Side-chain swaps in a nanobody against a Rhodobacterales phosphatase-like domain

The surface this nanobody covers is mostly loops, flanked by helices and the edge of a strand, and it mixes charged, polar and hydrophobic side chains. It belongs to the phosphatase-like domain of a beta-lactamase hydrolase-like protein from Rhodobacterales. All structures and binding outcomes here are computer predictions, and none comes from an assay.

Target: MDIRYLTPDFAVSPQIDPAQMPALREAGFTDILCNRPDDEVDADLSFAAMGRAAEAEGLRLHANPIVNGAMTEDNIAAQRRVADAGTKVLAYCRSGTRSTVAWALAMAGTMPTDAIVTAAAQSGYDIRPLAAQIDQRAPG

Starting nanobody: QVQLVESGGALVQPGGSLRLSCAASGFTSKALEMRWYRQAPGKEREWVAGMDKAYGVTSYEDSVKGRFTISRDDARNTVYLQMNSLKPEDTAVYYCNVFSSRDYWGQGTQVTVSS

Folding the sequences together gives this model.
């Protein structure tokens, strides 16, 4: 299990297994954010299957599927809403990259761009190529 | 036909460097996630480094951060893994992986770090 904290309450991960839900509960997570579209996975890793495993552990599973290379404004807004809910969230996709990018774009303006980039870098994601896009999204 | 061919694996001393290559052909999608994995004897295959072409983001497993660098040569359709400051713990078969609607794997290349 490969948990990458962007903040104390928002972490990202590569694809997780339904069997890992008890470990995620033990780590203090309450909310799981699925950024992976169902057409990338077999049925046992579908949103529905992950949802049953999450519910069995009392975890809430949220859907925000991000198509690789086609991240939308709705994706960024949904990532922001879950990040802002005040709960401990694990977001996942195939590698954690889309989950991290959506978070970084969602946090634009709420903290300095270099702080966003540093948080991702500390978790193993070099998002420096996105710094200009993050700046552009920051209000004023 | 999708093909991935890894090369560059060798026997090296601790502290040495290697550059692995993965030549990719036959892909029908331009939005590619490219990754290196490794598998030591008796261990599960583990992710090492990744590159997302859509966002230009690279990512690394904690034990290799600062020592390994993934890069891409689009003209040659080749992904590289530059491995510096090699340790005996880096000994493994290294696999190239590409995701484009499904996973594609290369045959692997052996890296051995030993004095």
């Amino acid at each position: 299990m490969d948990i990458r904290y962007l903040t104390p309450d928002f972490a990202v991960s590569p694809q997780i297994d339904p069997a890992q839900m008890p470990a995620l509960r033990e780590a203090g997570f309450t909310d799981i954010l699925c950024n992976r579209p169902d057409d990338e996975v077999d049925a046992d890793l579908s949103f529905a299957a992950m949802g049953r495993a999450a519910e069995a552990e009392g975890l809430r599973l949220h859907a925000n599927p991000i198509v690789n290379g086609a991240m939308t404004e709705d994706n960024i807004a949904a990532q922001r809403r879950v990040a802002d809910a005040g709960t401990k969230v694990l977001a996942y996709c195939r590698s954690g990259t889309r989950s991290t990018v959506a978070w970084a774009l969602a946090m634009a303006g709420t903290m300095p761009t270099d702080a966003i980039v540093t948080a991702a870098a500390q978790s193993g994601y070099d998002i420096r190529p996105l710094a200009a896009q993050i700046d552009q999204r920051a209000p004023g | 036909q999708v093909q991935l061919v890894e090369s560059g694996g060798a026997l090296v001393q601790p502290g040495g460097s290697l550059r692995l290559s993965c030549a990719a052909s036959g892909f029908t999608s331009k939005a590619l996630e490219m990754r290196w994995y490794r598998q030591a004897p008796g261990k599960e295959r583990e992710w090492v480094a990744g590159m997302d072409k859509a966002y230009g983001v690279t990512s690394y497993e904690d034990s290799v951060k600062g020592r390994f660098t993934i890069s891409r040569d689009d003209a040659r359709n080749t992904v590289y893994l530059q491995m510096n400051s090699l340790k005996p713990e880096d000994t493994a078969v290294y696999y190239c992986n590409v995701f484009s609607s499904r996973d594609y794997w290369g045959q692997g290349t052996q890296v051995t770090v030993s004095s």

Numbering runs sequentially along each chain, without an antibody scheme. Each mutant is made from, and compared with, the best design so far, called the parent.

The first mutant, V57F, is predicted to impair binding severely. In the parent, Val57 of the binder's CDR2 rests against the target's Thr97, Ile127 and Leu130. With phenylalanine there, no reliable complex emerges. The likely reason is that a spot suited to a compact, branched side chain has no room for a ring.

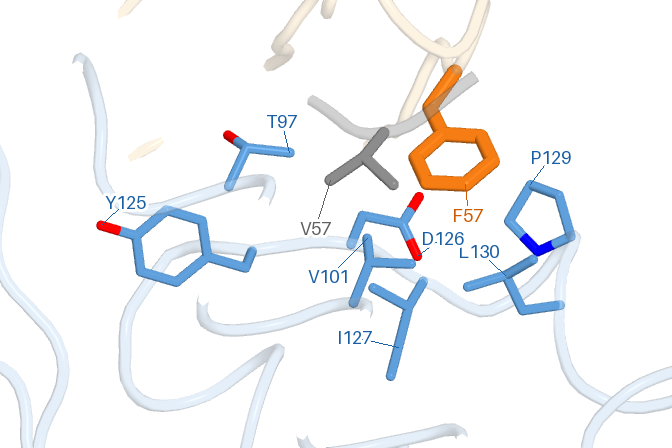
V57F near the target's Thr97, Ile127 and Leu130, with the old side chain in gray, the new one in orange and target residues in blue. Each close-up shows one of several predicted models, with close polar atoms joined by dashes; the description keeps to bonds found in a majority of the models.

With Y55W/F99Y, predicted affinity is lower. The binder's Tyr55, in CDR2, hydrogen bonds to the backbone of target Gly69 and lies against Met71 and Val101, while its Phe99, in CDR3, touches target Glu40 and Arg94. Both swaps add bulk, but the mutant's placement is uncertain and neither can be singled out.

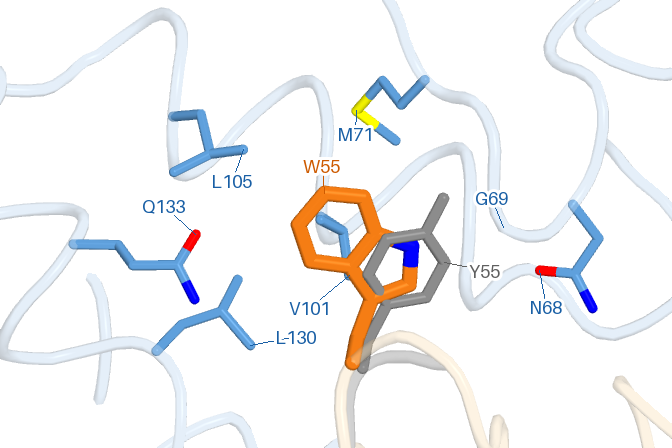
Y55W with the target's Asn68, Gly69, Met71 and Val101.

E33A/Y55M is predicted to destabilize the complex greatly. The binder's Glu33, in CDR1, forms salt bridges with target Arg94 and Arg98 and a hydrogen bond with Asn68. Alanine can do none of this, and methionine lacks the ring and hydroxyl of Tyr55. Either loss could explain why the mutant finds no convincing pose.

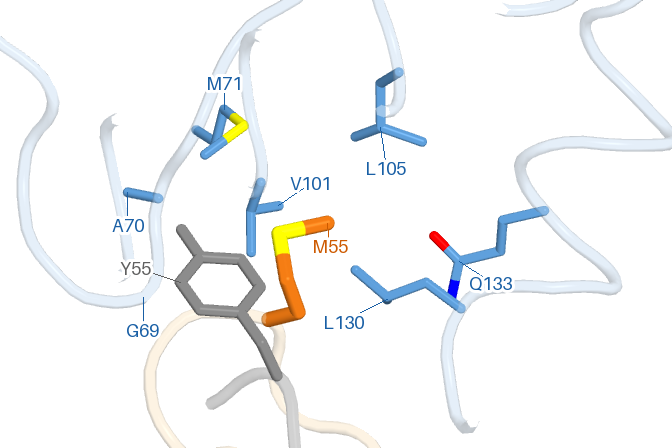
Y55M with the target's Gly69, Met71 and Val101.

Y55F on its own gives a much lower predicted affinity. Only the hydroxyl is removed, so the ring could in principle still cover target Met71 and Val101, yet the binder no longer docks dependably. That suggests the hydrogen bond to the target's Gly69 backbone helps hold CDR2 in place.

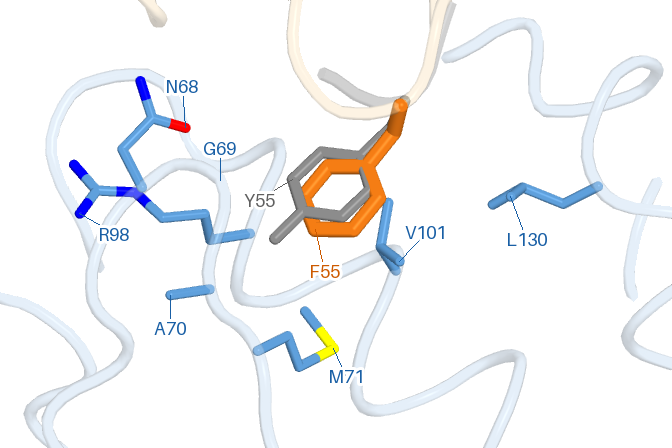
Y55F beside the target's Gly69, Met71 and Val101.

D52N is predicted to improve binding. The binder's Asp52, in CDR2, only leans on target Thr97. Asparagine keeps that contact and adds a hydrogen bond to target Asn68, as does the backbone of binder Ala31. An amide can donate hydrogen bonds where a carboxylate only accepts them, which may suit this polar spot. The gain comes even though binder Glu33 loses its salt bridge to target Arg98, and binder Arg35 its hydrogen bond to target Ser95. This mutant becomes the parent.

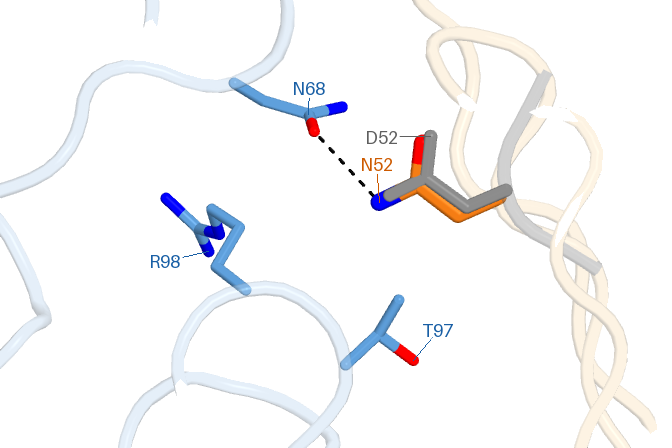
D52N with the target's Asn68, Thr97 and Arg98.

Predicted affinity is far lower for E33L. The binder's Glu33 still pairs with target Arg94 in this parent, and the leucine mutant cannot be placed with any certainty. Putting a greasy side chain beside that arginine probably leaves its charge short of a partner.

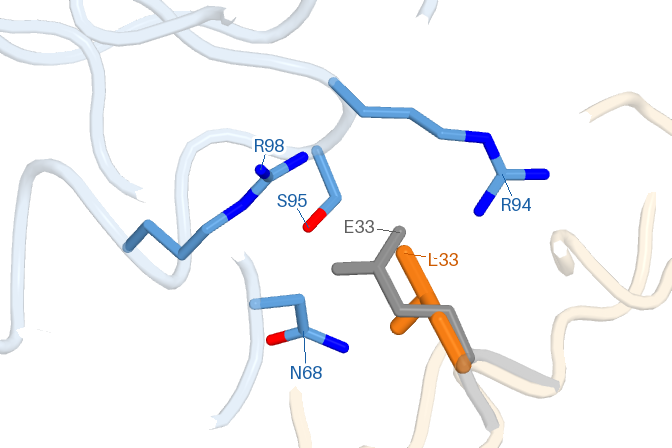
E33L, overlaid on the parent's pose, near the target's Asn68, Arg94 and Arg98.

T58P/F99L is predicted to impair binding heavily. The binder's Thr58, in CDR2, makes a backbone-to-backbone hydrogen bond with target Asp126, and proline both lacks an amide hydrogen and restricts the chain. Leucine, meanwhile, removes the flat ring lying on target Glu40 and Arg94. No trustworthy pose results, and either swap could be responsible.

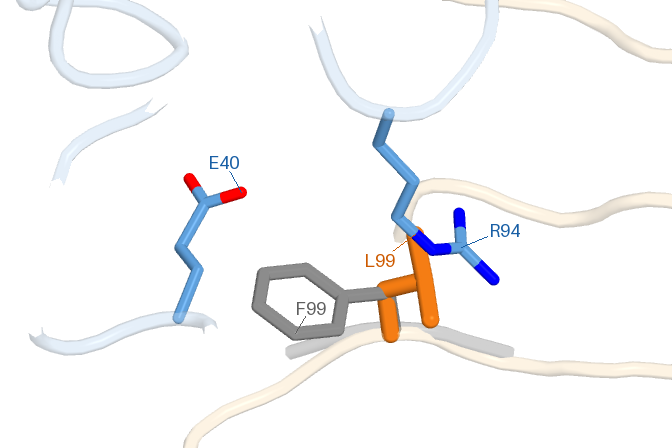
F99L, overlaid on the parent's pose, beside the target's Glu40 and Arg94.

A54S is predicted to destabilize the complex. Alanine and serine alike only graze the target's Asn68 and Gly69 from this CDR2 position, so the added hydroxyl gains nothing. Binder Val57 also loses touch with target Leu130, which may reflect a small shift of the loop, but the contacts give no clear cause.

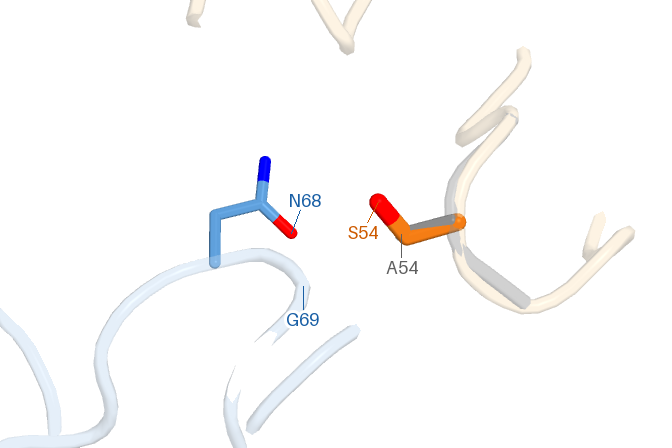
A54S next to the target's Asn68 and Gly69.

For Y55R, predicted affinity is much lower. The parent's Tyr55 bonds to the target's Gly69 backbone and covers Val101, whereas the arginine mutant has no well-defined pose. A flexible, charged side chain is presumably a poor substitute for a ring on this hydrophobic patch, especially with target Arg98 nearby.

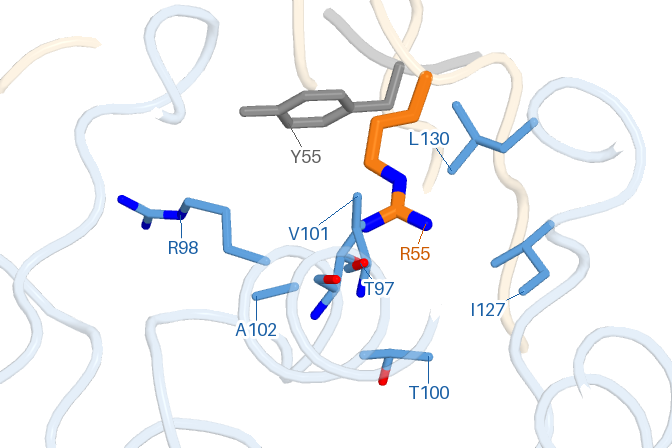
Y55R, overlaid on the parent's pose, among the target's Thr97, Arg98, Val101 and Leu130.

V57Y is predicted to destabilize the complex severely. Valine's contacts with target Thr97, Ile127 and Leu130 give way to an unreliable docking, just as with phenylalanine. Two aromatic swaps with the same result point to a size limit.

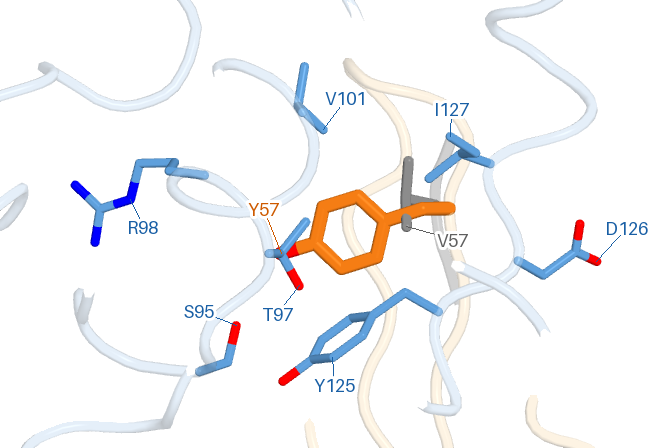
V57Y, overlaid on the parent's pose, with the target's Thr97, Val101, Tyr125 and Ile127.

With S59Y, predicted affinity is higher. The binder's Ser59, in CDR2, touches only target Tyr125, while tyrosine also reaches Ser95. Binder Val57 gives up its contact with target Leu130, but the extra coverage apparently outweighs that. There seems to be room for a ring here, and S59Y joins D52N in the parent.

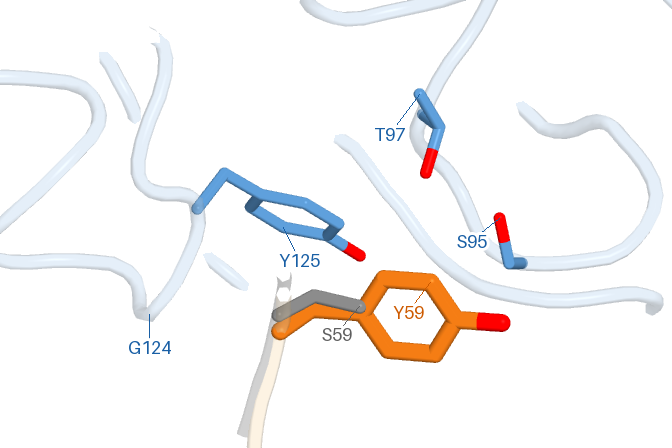
S59Y with the target's Ser95 and Tyr125.

Y55W, now alone, is predicted to impair binding. Tryptophan spreads over the target's Asn68, Gly69, Met71, Arg98, Val101 and Leu130, a wider area than tyrosine covers, but the hydrogen bond to the Gly69 backbone is gone. More surface apparently does not make up for that polar anchor.

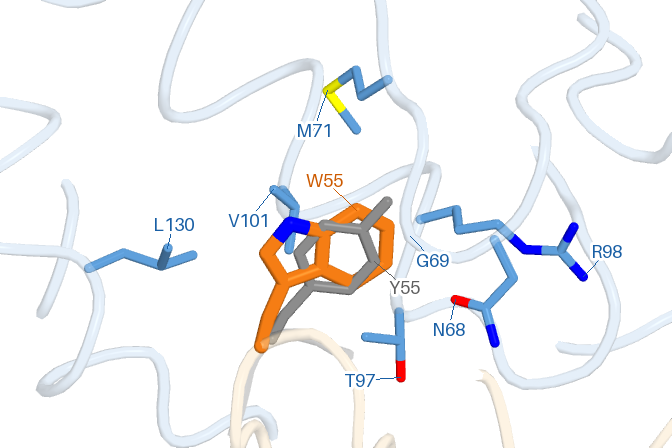
Y55W among the target's Asn68, Gly69, Met71, Arg98, Val101 and Leu130.

D103N lowers predicted affinity sharply. The binder's Asp103, in CDR3, forms a salt bridge with target Arg94, and the neutral mutant does not settle into a credible pose. Since asparagine is nearly the same shape, the charge is probably what matters. The same chemical swap was favored at binder position 52, where there was no salt bridge to lose.

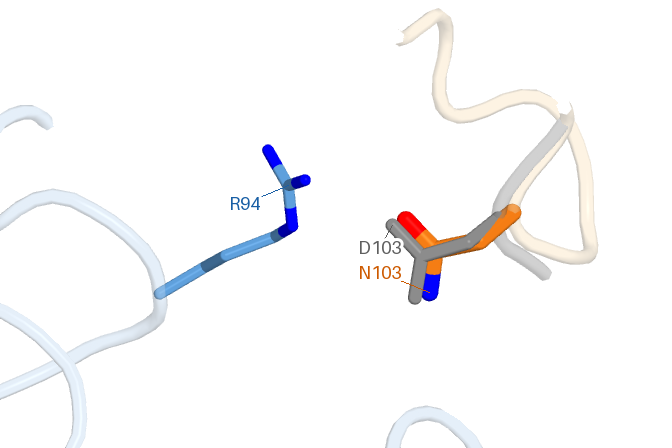
D103N, overlaid on the parent's pose, beside the target's Arg94.

V57Y, repeated in the parent carrying Tyr59, is again predicted to impair binding greatly. The binder's Val57 now sits against target Thr97, Tyr125 and Ile127, and tyrosine once more leaves the pose in doubt. The change nearby does not seem to have opened any space.

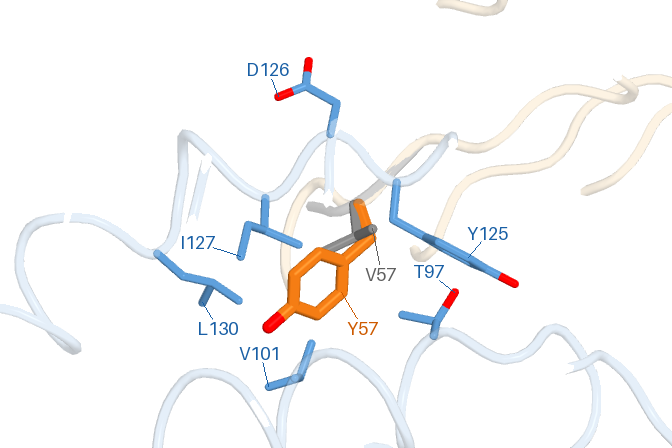
V57Y, overlaid on the parent's pose, with the target's Thr97, Tyr125 and Ile127.

Y55F/Y59Q is predicted to destabilize the complex strongly. The binder's Phe55 still lies on target Met71 and Val101 but cannot bond to Gly69, and its Gln59 keeps target Tyr125 while losing Ser95. A new contact between binder Glu33 and target Arg94 does not compensate. The earlier Y55F result makes the missing hydroxyl a likely contributor, though glutamine's share is unknown.

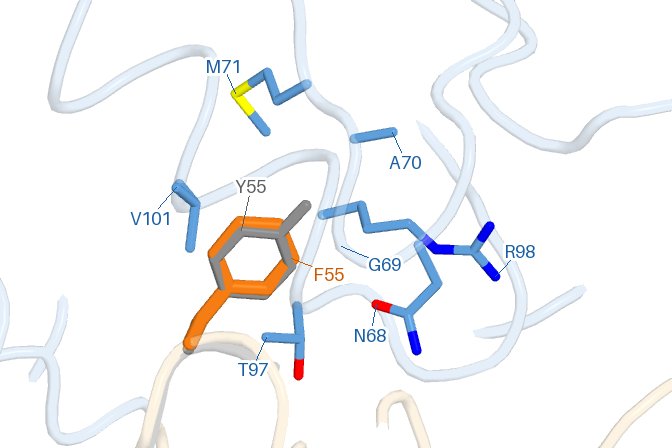
Y55F with the target's Gly69, Met71 and Val101.

R35E gives a much higher predicted affinity. The binder's Arg35, in CDR1, hydrogen bonds to the backbone of target Arg94 and presses against that residue, putting two positive charges close together. Glutamate replaces this with a salt bridge, and turning repulsion into attraction probably explains the size of the gain. Elsewhere, binder Leu32 takes over from Ala31 in touching target Asn68, and binder Tyr55 reaches target Leu130. R35E is carried forward.

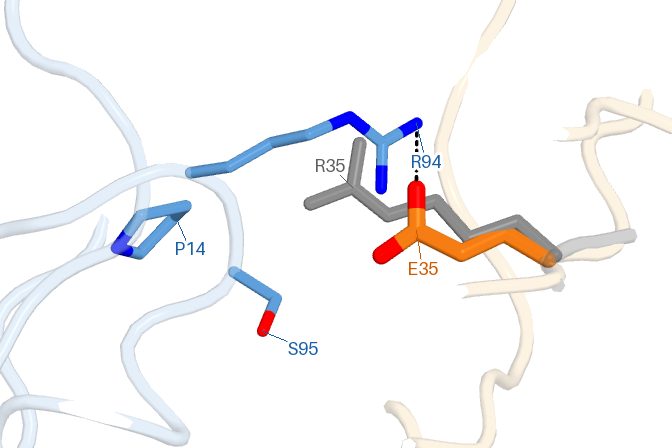
R35E with the target's Pro14, Arg94 and Ser95.

G56A leaves predicted affinity essentially unchanged. The binder's Gly56, in CDR2, just brushes target Asp126 and Pro129, and alanine's methyl makes a firmer contact with Pro129. That brings no evident benefit, so the parent keeps glycine.

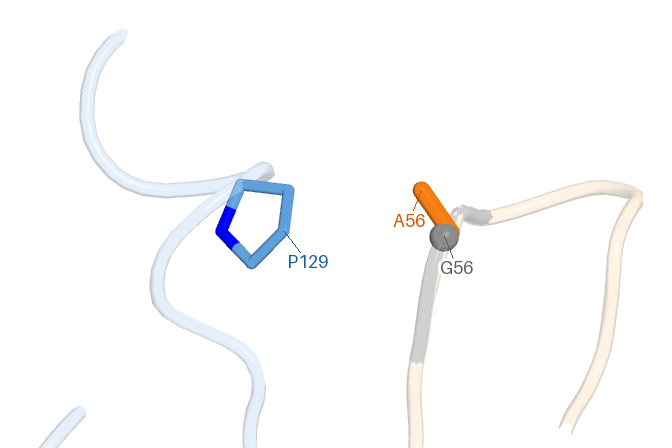
G56A next to the target's Pro129.

K53Y/F99Y is predicted to stabilize the complex. Neither lysine nor tyrosine at binder position 53, in CDR2, makes a lasting target contact. The binder's Tyr99 stays on target Arg94 and now hydrogen bonds to the backbone of Glu40, which Phe99 merely touched. Binder Ala54 gains contact with target Asn68, and framework residues Tyr60 and Lys65 pick up hydrogen bonds to target Arg4 and Gln122, while binder Tyr55 loses target Met71 and Leu130. The new hydroxyl at 99 is a plausible cause, but neither swap was tested alone. Both are kept.

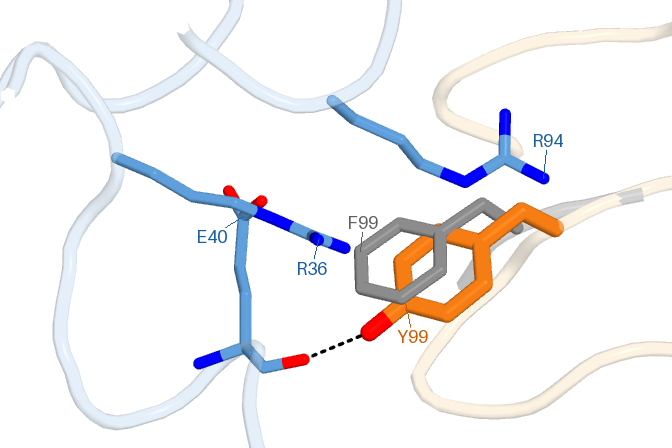
F99Y with the target's Arg36, Glu40 and Arg94.

The best design overall is therefore R35E/D52N/K53Y/S59Y/F99Y. Its predicted affinity is far higher than that of the start, and its interface is modelled with confidence.

Final nanobody: QVQLVESGGALVQPGGSLRLSCAASGFTSKALEMEWYRQAPGKEREWVAGMNYAYGVTYYEDSVKGRFTISRDDARNTVYLQMNSLKPEDTAVYYCNVYSSRDYWGQGTQVTVSS

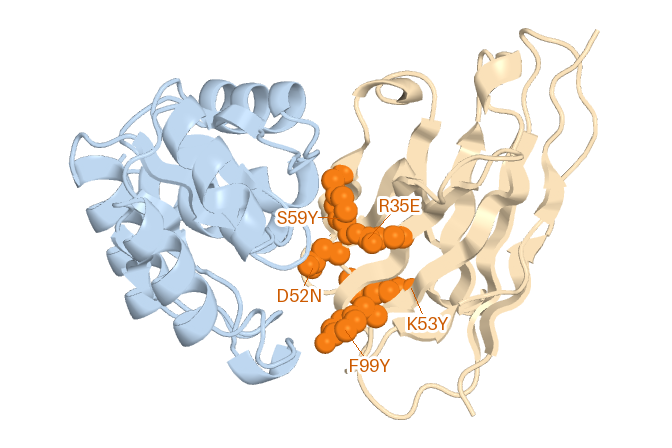
The whole final complex, with the target in pale blue, the binder in pale orange and side chains that differ from the start as orange spheres.

What the predictions favor against this target is, first, negative charge around its Arg94. The binder's Glu33, Glu35 and Asp103 all form salt bridges with it, supported by a hydrogen bond from binder Asn97 and a ring at 99. Avoid neutralizing binder positions 33 or 103, or leaving a positive charge at 35.

In CDR2, the predictions favor a neutral amide at 52 for target Asn68, and tyrosine at 55, with its hydroxyl on the target's Gly69 backbone and its ring on Val101. Phenylalanine, tryptophan and arginine all fare worse there. Binder position 57 prefers compact valine to an aromatic, whereas 59 benefits from a tyrosine spanning target Ser95 and Tyr125. Alanine is preferred to serine at 54. Binder Thr58 and Tyr60 bond backbone to backbone with target Asp126 and Gly124, so proline is a risky choice in that stretch. The tyrosines at 53 and 99 are supported only as a pair.